Side-chain substitutions in a minibinder against an HhH-GPD domain protein

The binder covered a patch of helices and connecting loops on the HhH-GPD domain-containing protein from Cuniculiplasma, a surface that mixed aromatic, polar and charged side chains. It was a 71-residue minibinder, and a script made each variant from the best design so far, here called the baseline. All structures and outcomes were computed, and none was measured in an experiment.

Target sequence: MLNYSELHKILKEKYGNLGWWPSETRDQIIIGAILTQNTSWKNVEAALKNLKEKKIDTIPEITNVDQEDLKEMIRPAGFFNQKSVYLKEICTRIQELGGIEKIDQMKDSDIEDFLLNTKGIGIETMQDIMIYAFNRKVFVVDKYTERFFSRLGLIEPGMNNAYSMGVEIQRNMDLEDLKNFHGEIVEISKEICKSKPLCEICFLRQNCNYEKDLTEP

Starting binder sequence: QSPSGFSPRVQRMYRLLKRRPRALLRALGEAGLSPSFNPDLVTEEDAESVVAMLEEADVDVDALLAEVEAQ

Backbone model:
Amino acid sequence: MLNYSELHKILKEKYGNLGWWPSETRDQIIIGAILTQNTSWKNVEAALKNLKEKKIDTIPEITNVDQEDLKEMIRPAGFFNQKSVYLKEICTRIQELGGIEKIDQMKDSDIEDFLLNTKGIGIETMQDIMIYAFNRKVFVVDKYTERFFSRLGLIEPGMNNAYSMGVEIQRNMDLEDLKNFHGEIVEISKEICKSKPLCEICFLRQNCNYEKDLTEP
Amino acid sequence: QSPSGFSPRVQRMYRLLKRRPRALLRALGEAGLSPSFNPDLVTEEDAESVVAMLEEADVDVDALLAEVEAQ
Repeated sequence: MLNYSELHKILKEKYGNLGWWPSETRDQIIIGAILTQNTSWKNVEAALKNLKEKKIDTIPEITNVDQEDLKEMIRPAGFFNQKSVYLKEICTRIQELGGIEKIDQMKDSDIEDFLLNTKGIGIETMQDIMIYAFNRKVFVVDKYTERFFSRLGLIEPGMNNAYSMGVEIQRNMDLEDLKNFHGEIVEISKEICKSKPLCEICFLRQNCNYEKDLTEP
Repeated sequence: QSPSGFSPRVQRMYRLLKRRPRALLRALGEAGLSPSFNPDLVTEEDAESVVAMLEEADVDVDALLAEVEAQ
């Protein structure tokens, strides 16, 4: 049975250094974290390209841009009516706080509370922003993480169990490994351990509880 | 350019996003996706994005839609 440290080592050997989050600025990371909700990264890239071309890819510019113009630029990301509201909300709240640099001075728990009290920001989006925009030791736990870990037998099924494991992981891995491990989980979840998992080609097959269950009718 | 309409599958998804939001949210959550949306703000383009996302995740979209429709 693999533990999460052994799992990360194997995944790192397979996938290498993934370079997450592929954005140029912290503003783009925060905007991207909202845009990625319920869509693919490819769609987020198209939306971010539109914003960048119009020079509206910053927190002050999002705060001030016309709402209908914002919707059109982010349309490729889907759910653009509600995402435009969410983007305006977080960008306005950051400006009212005194700008993005003010967040650098805050404790992790205060940043978590600030973000989670923002309309449209749930746990996954909060975790993304904290680790990628603010370099805080926070492990991102999403539904890919829960499914993958439960199939492997690292946790019992359920998001609360995934969150508990995430807290242990973030205490015991350095920042760059936390970033890469999140990316590794997403990569294998999209490539192999999908909704209908490709267990026949899975390099974790011998250490996975899901395959054992499938072979016993 | 693009065809004038959305596929029948996208149209079914759109109708369920508008008409059966709670049942669809439960089914989307069970498929491993994060189901948060306001049905009053949803467009056909959003439905197309949902279908594409589910297909990328290897979810049987027709089966999911049929299950929601049967509730």

In the starting model, binder residues F37, V42, D46 and V50 gathered around target F79. The binder's third helix also reached target R75, F80, N38 and T39, while the loop before that helix made backbone hydrogen bonds to target N38, N81 and Q82. Below, residues belong to the binder unless marked as the target's.

The first variant carried D46->Y in helix 3, where the aspartate had lain against target F79 and hydrogen-bonded to its backbone. It ranked worse than the starting design, and the model found no reliable placement for it. A tyrosine ring probably could not fit where the short carboxylate approached the target's main chain.

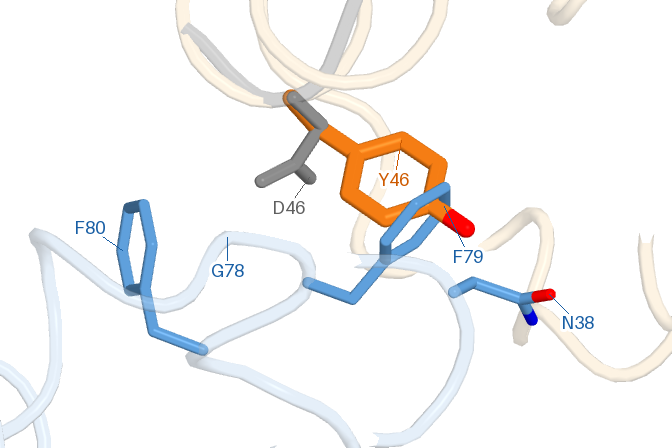
D46->Y laid onto the baseline pose, with the old side chain in gray, the new one in orange and target N38, G78, F79 and F80 in blue. The close-ups each come from a single predicted structure, whose polar contacts are dashed; the text follows the consensus of the predictions, so the two can differ.

F37->P, T43->Y, E56->A and D58->Q were made together. F37 had rested on target F79 and D58 had formed a salt bridge with target K194, while T43 and E56 only grazed the target. This combination was predicted to bind worse, and its docking was uncertain. Loss of the aromatic contact or the salt bridge could have contributed, but the effects were not separable.

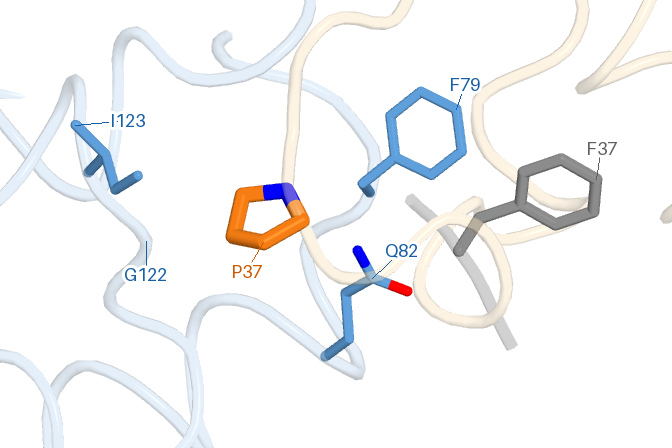
F37->P laid onto the baseline pose, near target F79, Q82, G122 and I123.

Another variant combined E45->K, D46->E, V50->L and D58->N. E45 had paired with target R75 and touched target F80, D46 and V50 had met target F79, and D58 had paired with target K194. The variant underperformed in silico and had no well-defined bound position. It removed the acidic partners of both salt bridges and enlarged side chains beside target F79, either of which may have hurt.

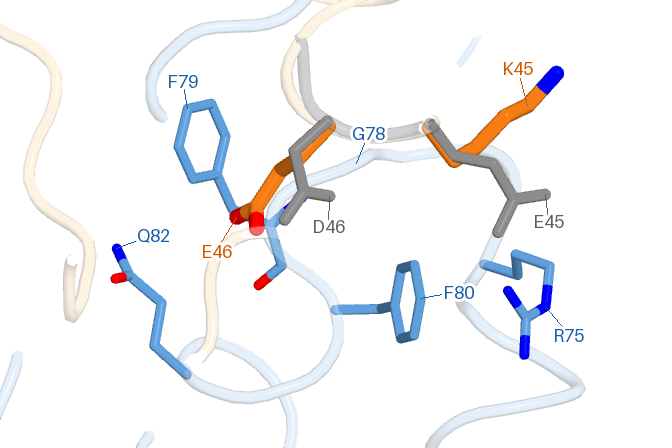
D46->E and E45->K laid onto the baseline pose, with target R75, G78, F79, F80 and Q82.

S34->A, N38->D, E45->H and D46->P spanned the loop and helix 3. S34 had brushed the target, binder N38 had bonded through its backbone to target Q82, and the two acids had held target R75, F79 and F80. By the model, this design was less likely to bind. No dependable complex emerged, perhaps because both helical carboxylates were gone or because proline altered the local backbone.

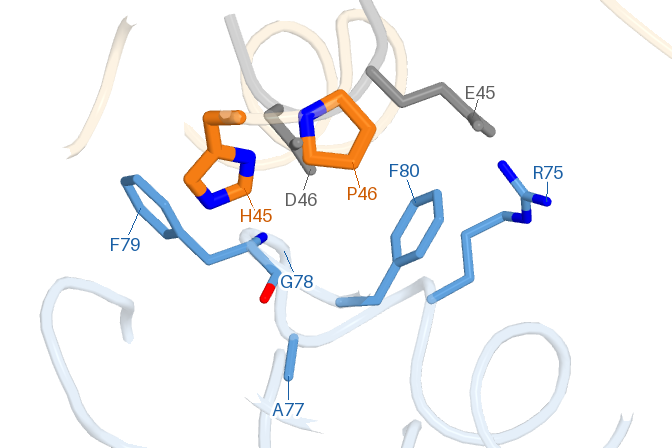
D46->P and E45->H beside target R75, A77, G78, F79 and F80.

L33->M changed a loop residue that had only skimmed target N38 and K143. The variant ranked about the same, and the baseline was kept. The methionine made no lasting contact, and L41 lost its hold on target N81. Exchanging one nonpolar side chain for another seemed to matter little here.

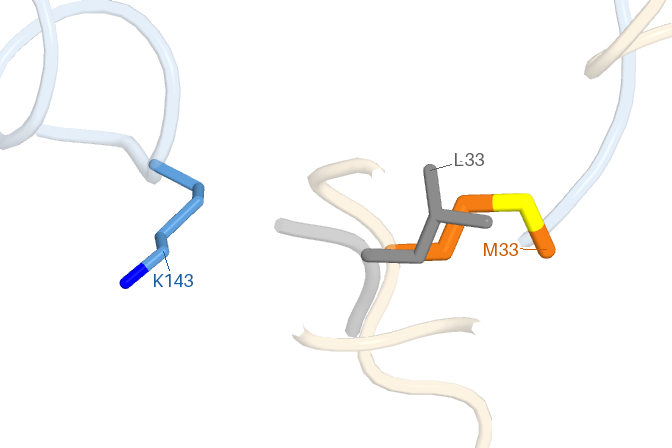
L33->M with target K143.

E45->K was then tested alone, replacing the glutamate that lay against target F80 and formed the salt bridge with target R75. Binding was predicted to be weaker, and the binder could not be placed with confidence. The likely cause was charge reversal, which put a positive lysine opposite a positive arginine.

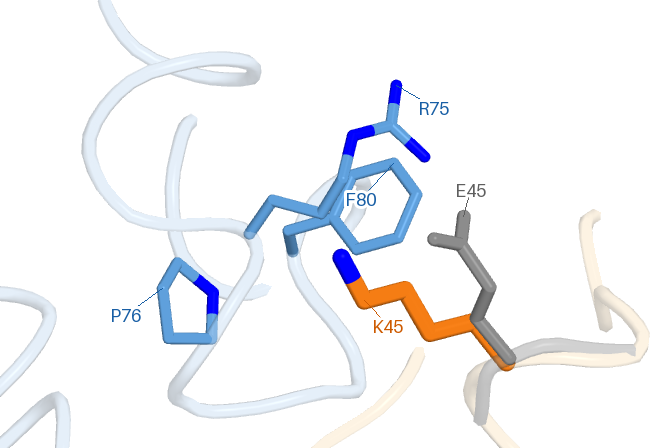
E45->K laid onto the baseline pose, facing target R75, P76 and F80.

S49->Q lengthened a helix 3 side chain that had made only glancing contact with target G78. This variant ranked far better and became the baseline. The glutamine formed a hydrogen bond with target T39, suggesting that its amide could cross a gap too wide for serine.

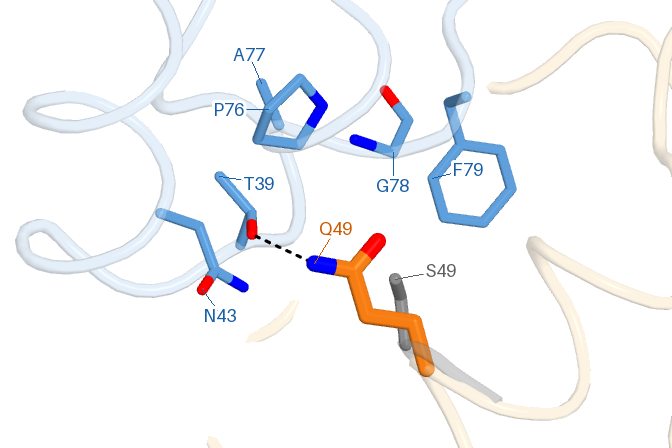
S49->Q among target T39, N43, P76, A77, G78 and F79.

With Q49 in place, F37->E replaced the loop phenylalanine that leaned on target F79. The design was predicted to bind worse. The glutamate made only faint contact with target N38 and G120, and the packing against target F79 was gone. A charged group was probably a poor substitute for a ring beside that nonpolar side chain.

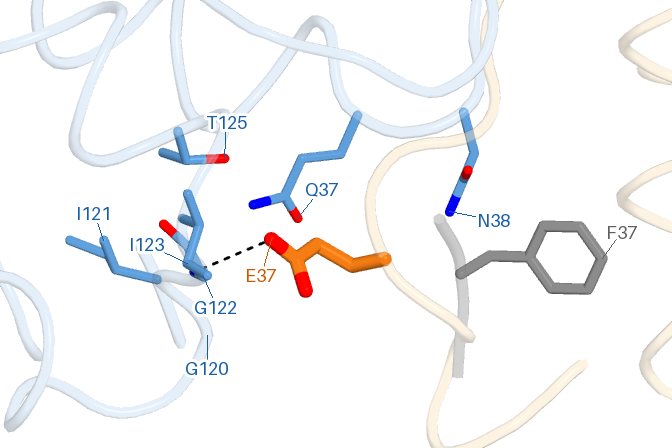
F37->E with the baseline binder laid onto the new pose, near target Q37, N38, G120, I121 and G122.

M53->F altered the helix 3 methionine that had covered target N38 and T39. It ranked far worse than the baseline. The phenylalanine still packed, now against target T39 and S40, so the contacts alone did not explain so large a drop. A rigid ring may have fitted this polar loop less well than a flexible chain.

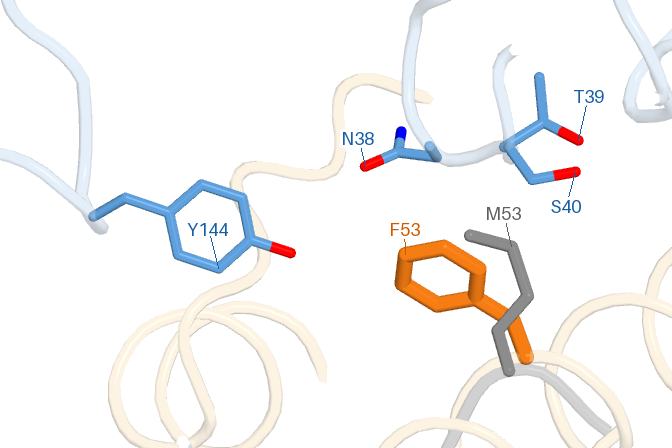
M53->F beside target N38, T39, S40 and Y144.

E30->H, S36->A, V42->R and Q49->H came as a set. In the baseline, E30 had hydrogen-bonded to target R147 and S195, S36 had been marginal, V42 had touched target F79, and Q49 had bonded to target T39. The model rated the variant much less likely to bind and gave it no settled pose. Placing a charge beside target F79 and losing the glutamine were both plausible causes, though neither was isolated.

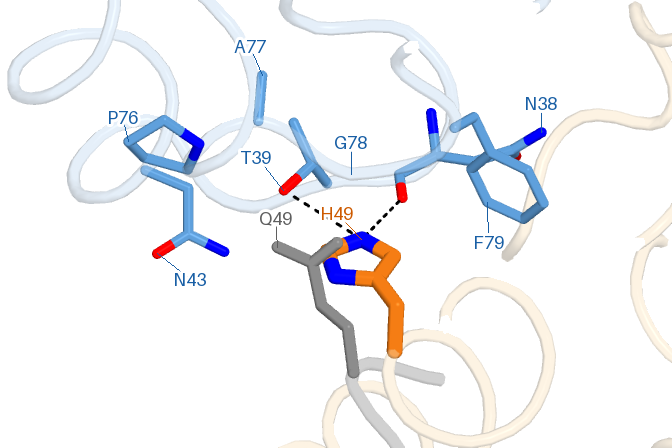
Q49->H with target N38, T39, N43 and P76 through F79.

L17->I in helix 1 and L25->F in helix 2 were combined with G32->N and L33->T in the loop. Neither helical leucine had made steady contact, G32 had grazed target Y144, and L33 had rested on target N38 in this baseline. The variant was predicted to bind better, and all four substitutions were carried forward.

The binder shifted on the target. I17 and F25 joined the cluster around target F79, with F25 also touching target N38. N32 lay against target E124 and hydrogen-bonded to target T125, while T33 bonded to target N38. The unchanged S34 traded its backbone bond with target N38 for bonds to target Y86 and the backbone of target G120. E30 lost its bond to target R147, and M53 moved off target N38. Fuller enclosure of the target's ring and a better polar match along the loop probably outweighed these losses, but no single substitution could be credited.

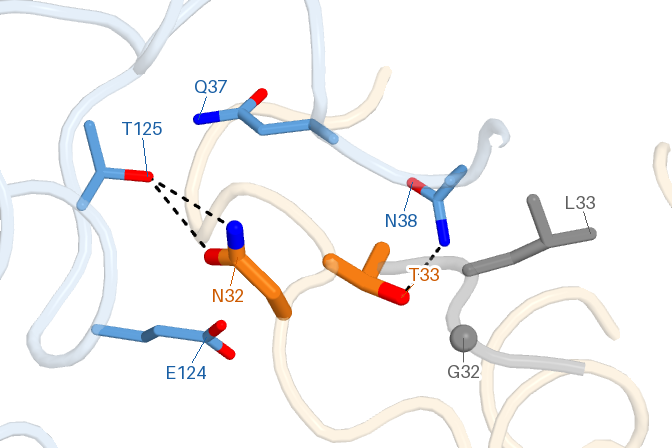
G32->N and L33->T with the previous binder laid onto the new pose, near target Q37, N38, E124 and T125.

The next variant carried S34->N, L41->D, V51->A and M53->A. S34 had engaged target Y86 and G120, L41 had lain along target N81 and Q82, and M53 had covered target T39 and S40, whereas V51 had no regular partner. It underperformed by a wide margin in silico, with no convincing docked arrangement. The substitutions may have removed useful nonpolar packing while crowding the serine's site.

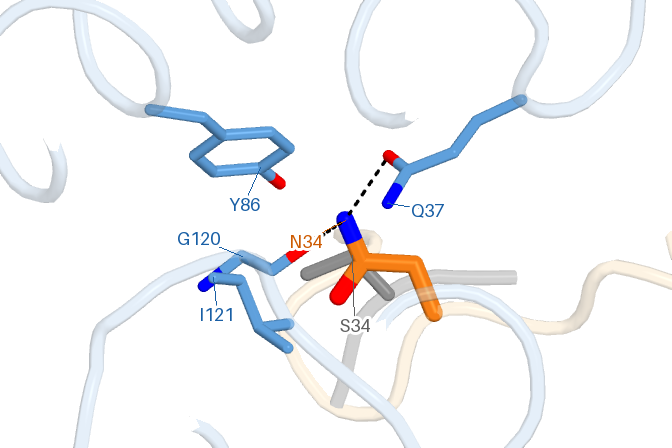
S34->N beside target Q37, Y86, G120 and I121.

F25->L, E30->F, L41->D and Q49->N followed. F25 had touched target N38 and F79, E30 had brushed target N38, and L41 had met target N81 and Q82. Q49, in the shifted pose, had bonded to the backbone of target P76 and G78. Predicted binding was much weaker.

L25 no longer reached target F79, and N49 touched target F80 without the glutamine's bonds. F30 settled against target N38 and T39, and D41 bonded to target Y86, while S34 lost its bond to that tyrosine. The new contacts apparently failed to make up for the lost ones, including those given up by the smaller side chains at positions 25 and 49.

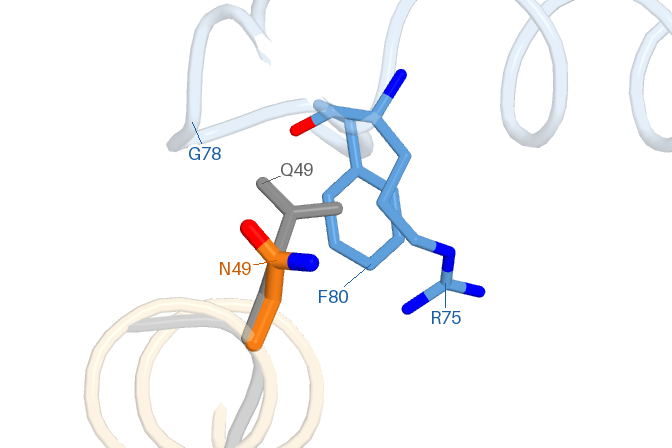
Q49->N with the baseline binder laid onto the new pose, near target R75, G78 and F80.

M53->Y replaced the methionine lying over target T39 and S40. This design ranked worse. The tyrosine packed against target N38 and T39 and even hydrogen-bonded to the backbone of target N38, so its contacts offered no clear explanation. Together with the phenylalanine result, it suggested that a bulky ring suited this position poorly.

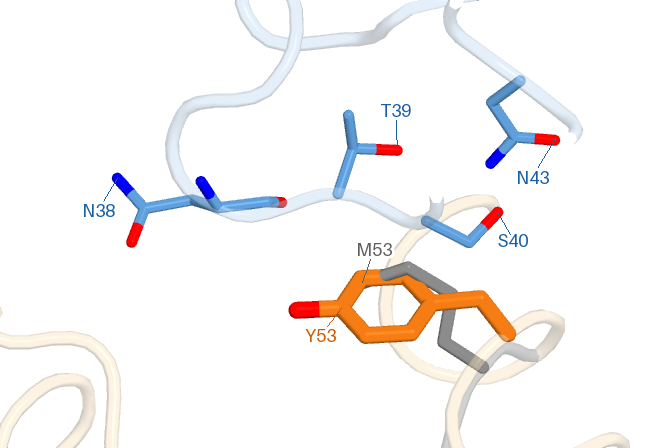
M53->Y with target N38, T39, S40 and N43.

A31->S, N32->G, T33->L and S36->Y all fell in the loop. A31 had touched target K143, N32 and T33 had bonded to target T125 and N38 respectively, and S36 had engaged target Y86, K119 and G120. The variant was far less likely to bind, by the model. Positions 31 to 33 lost steady contact, Y36 kept only target K119, and S34 lost its hydrogen bonds too. The loop therefore seemed to work as a unit built on compact, mostly polar side chains.

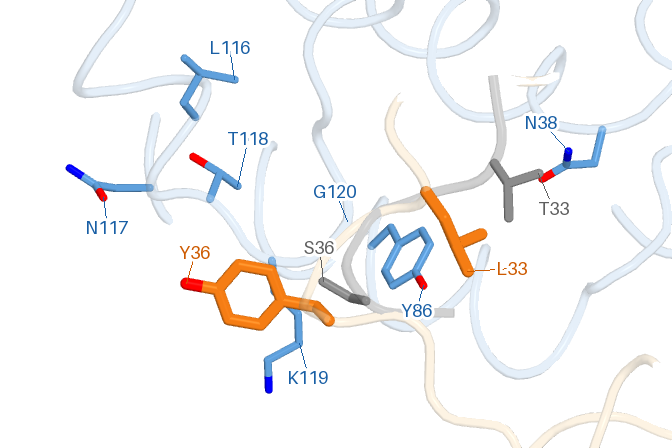
S36->Y and T33->L near target N38, Y86, K119 and G120.

I17->L, F37->T, E45->R and Q49->R were introduced together. I17 and F37 had flanked target F79, E45 had paired with target R75, and Q49 had bonded to the backbone of target P76 and G78. The result ranked far worse and lacked a trustworthy pose. Two arginines near target R75 probably caused repulsion, and removing the F37 ring may have added to the cost.

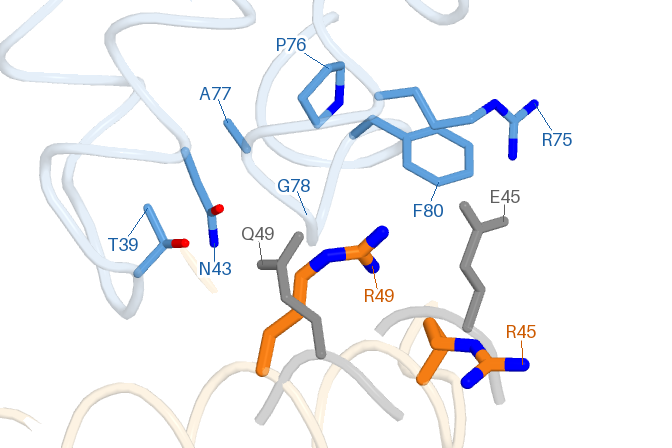
Q49->R and E45->R with target T39, N43, R75, P76, G78 and F80.

D46->V replaced the aspartate that touched target F79 and bonded to its backbone. The variant was predicted to bind far more weakly, and the model could not position it reliably. Valine is close to aspartate in size, but its side chain cannot accept a hydrogen bond. Along with the tyrosine result, this pointed to a need for a short acceptor here.

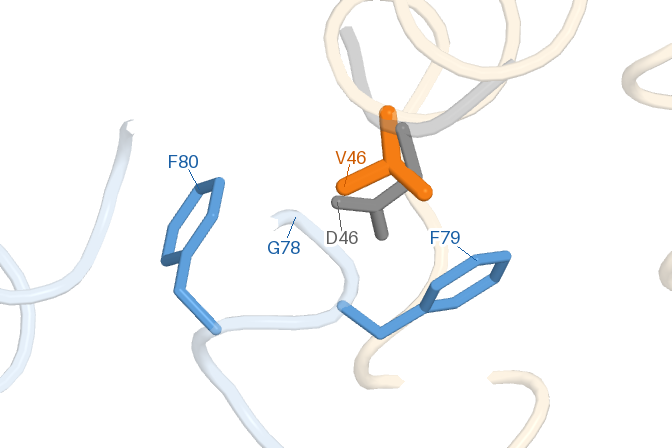
D46->V laid onto the baseline pose, beside target G78, F79 and F80.

The best design overall carried L17->I, L25->F, G32->N, L33->T and S49->Q. It ranked far better than the starting binder, and its interface was predicted with confidence.

Final binder sequence: QSPSGFSPRVQRMYRLIKRRPRALFRALGEANTSPSFNPDLVTEEDAEQVVAMLEEADVDVDALLAEVEAQ

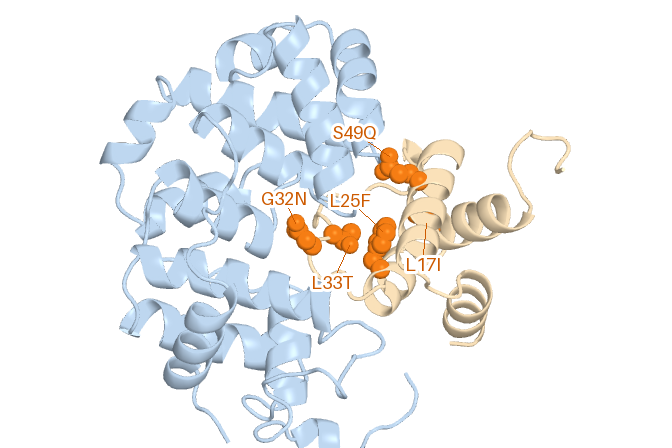
The whole final complex, with the target in pale blue, the binder in pale orange and the side chains that differ from the start as orange spheres.

The predictions favored a binder that surrounded target F79 with nonpolar side chains, supplied by I17, F25, F37, V42 and V50, and made polar contacts nearby. Single substitutions gave the clearest support for an aromatic ring at 37, an acid at 45 facing target R75, an aspartate at 46 for the backbone of target F79, a glutamine at 49 long enough to hydrogen-bond to the target, and a flexible methionine at 53. Grouped substitutions suggested, less firmly, keeping leucine at 41 and small polar residues at 32, 33, 34 and 36 to meet target T125, N38, Y86 and G120. The predictions disfavored positive charge near target R75, an acid at 37, bulky or nonpolar replacements at 46, and aromatic rings at 53.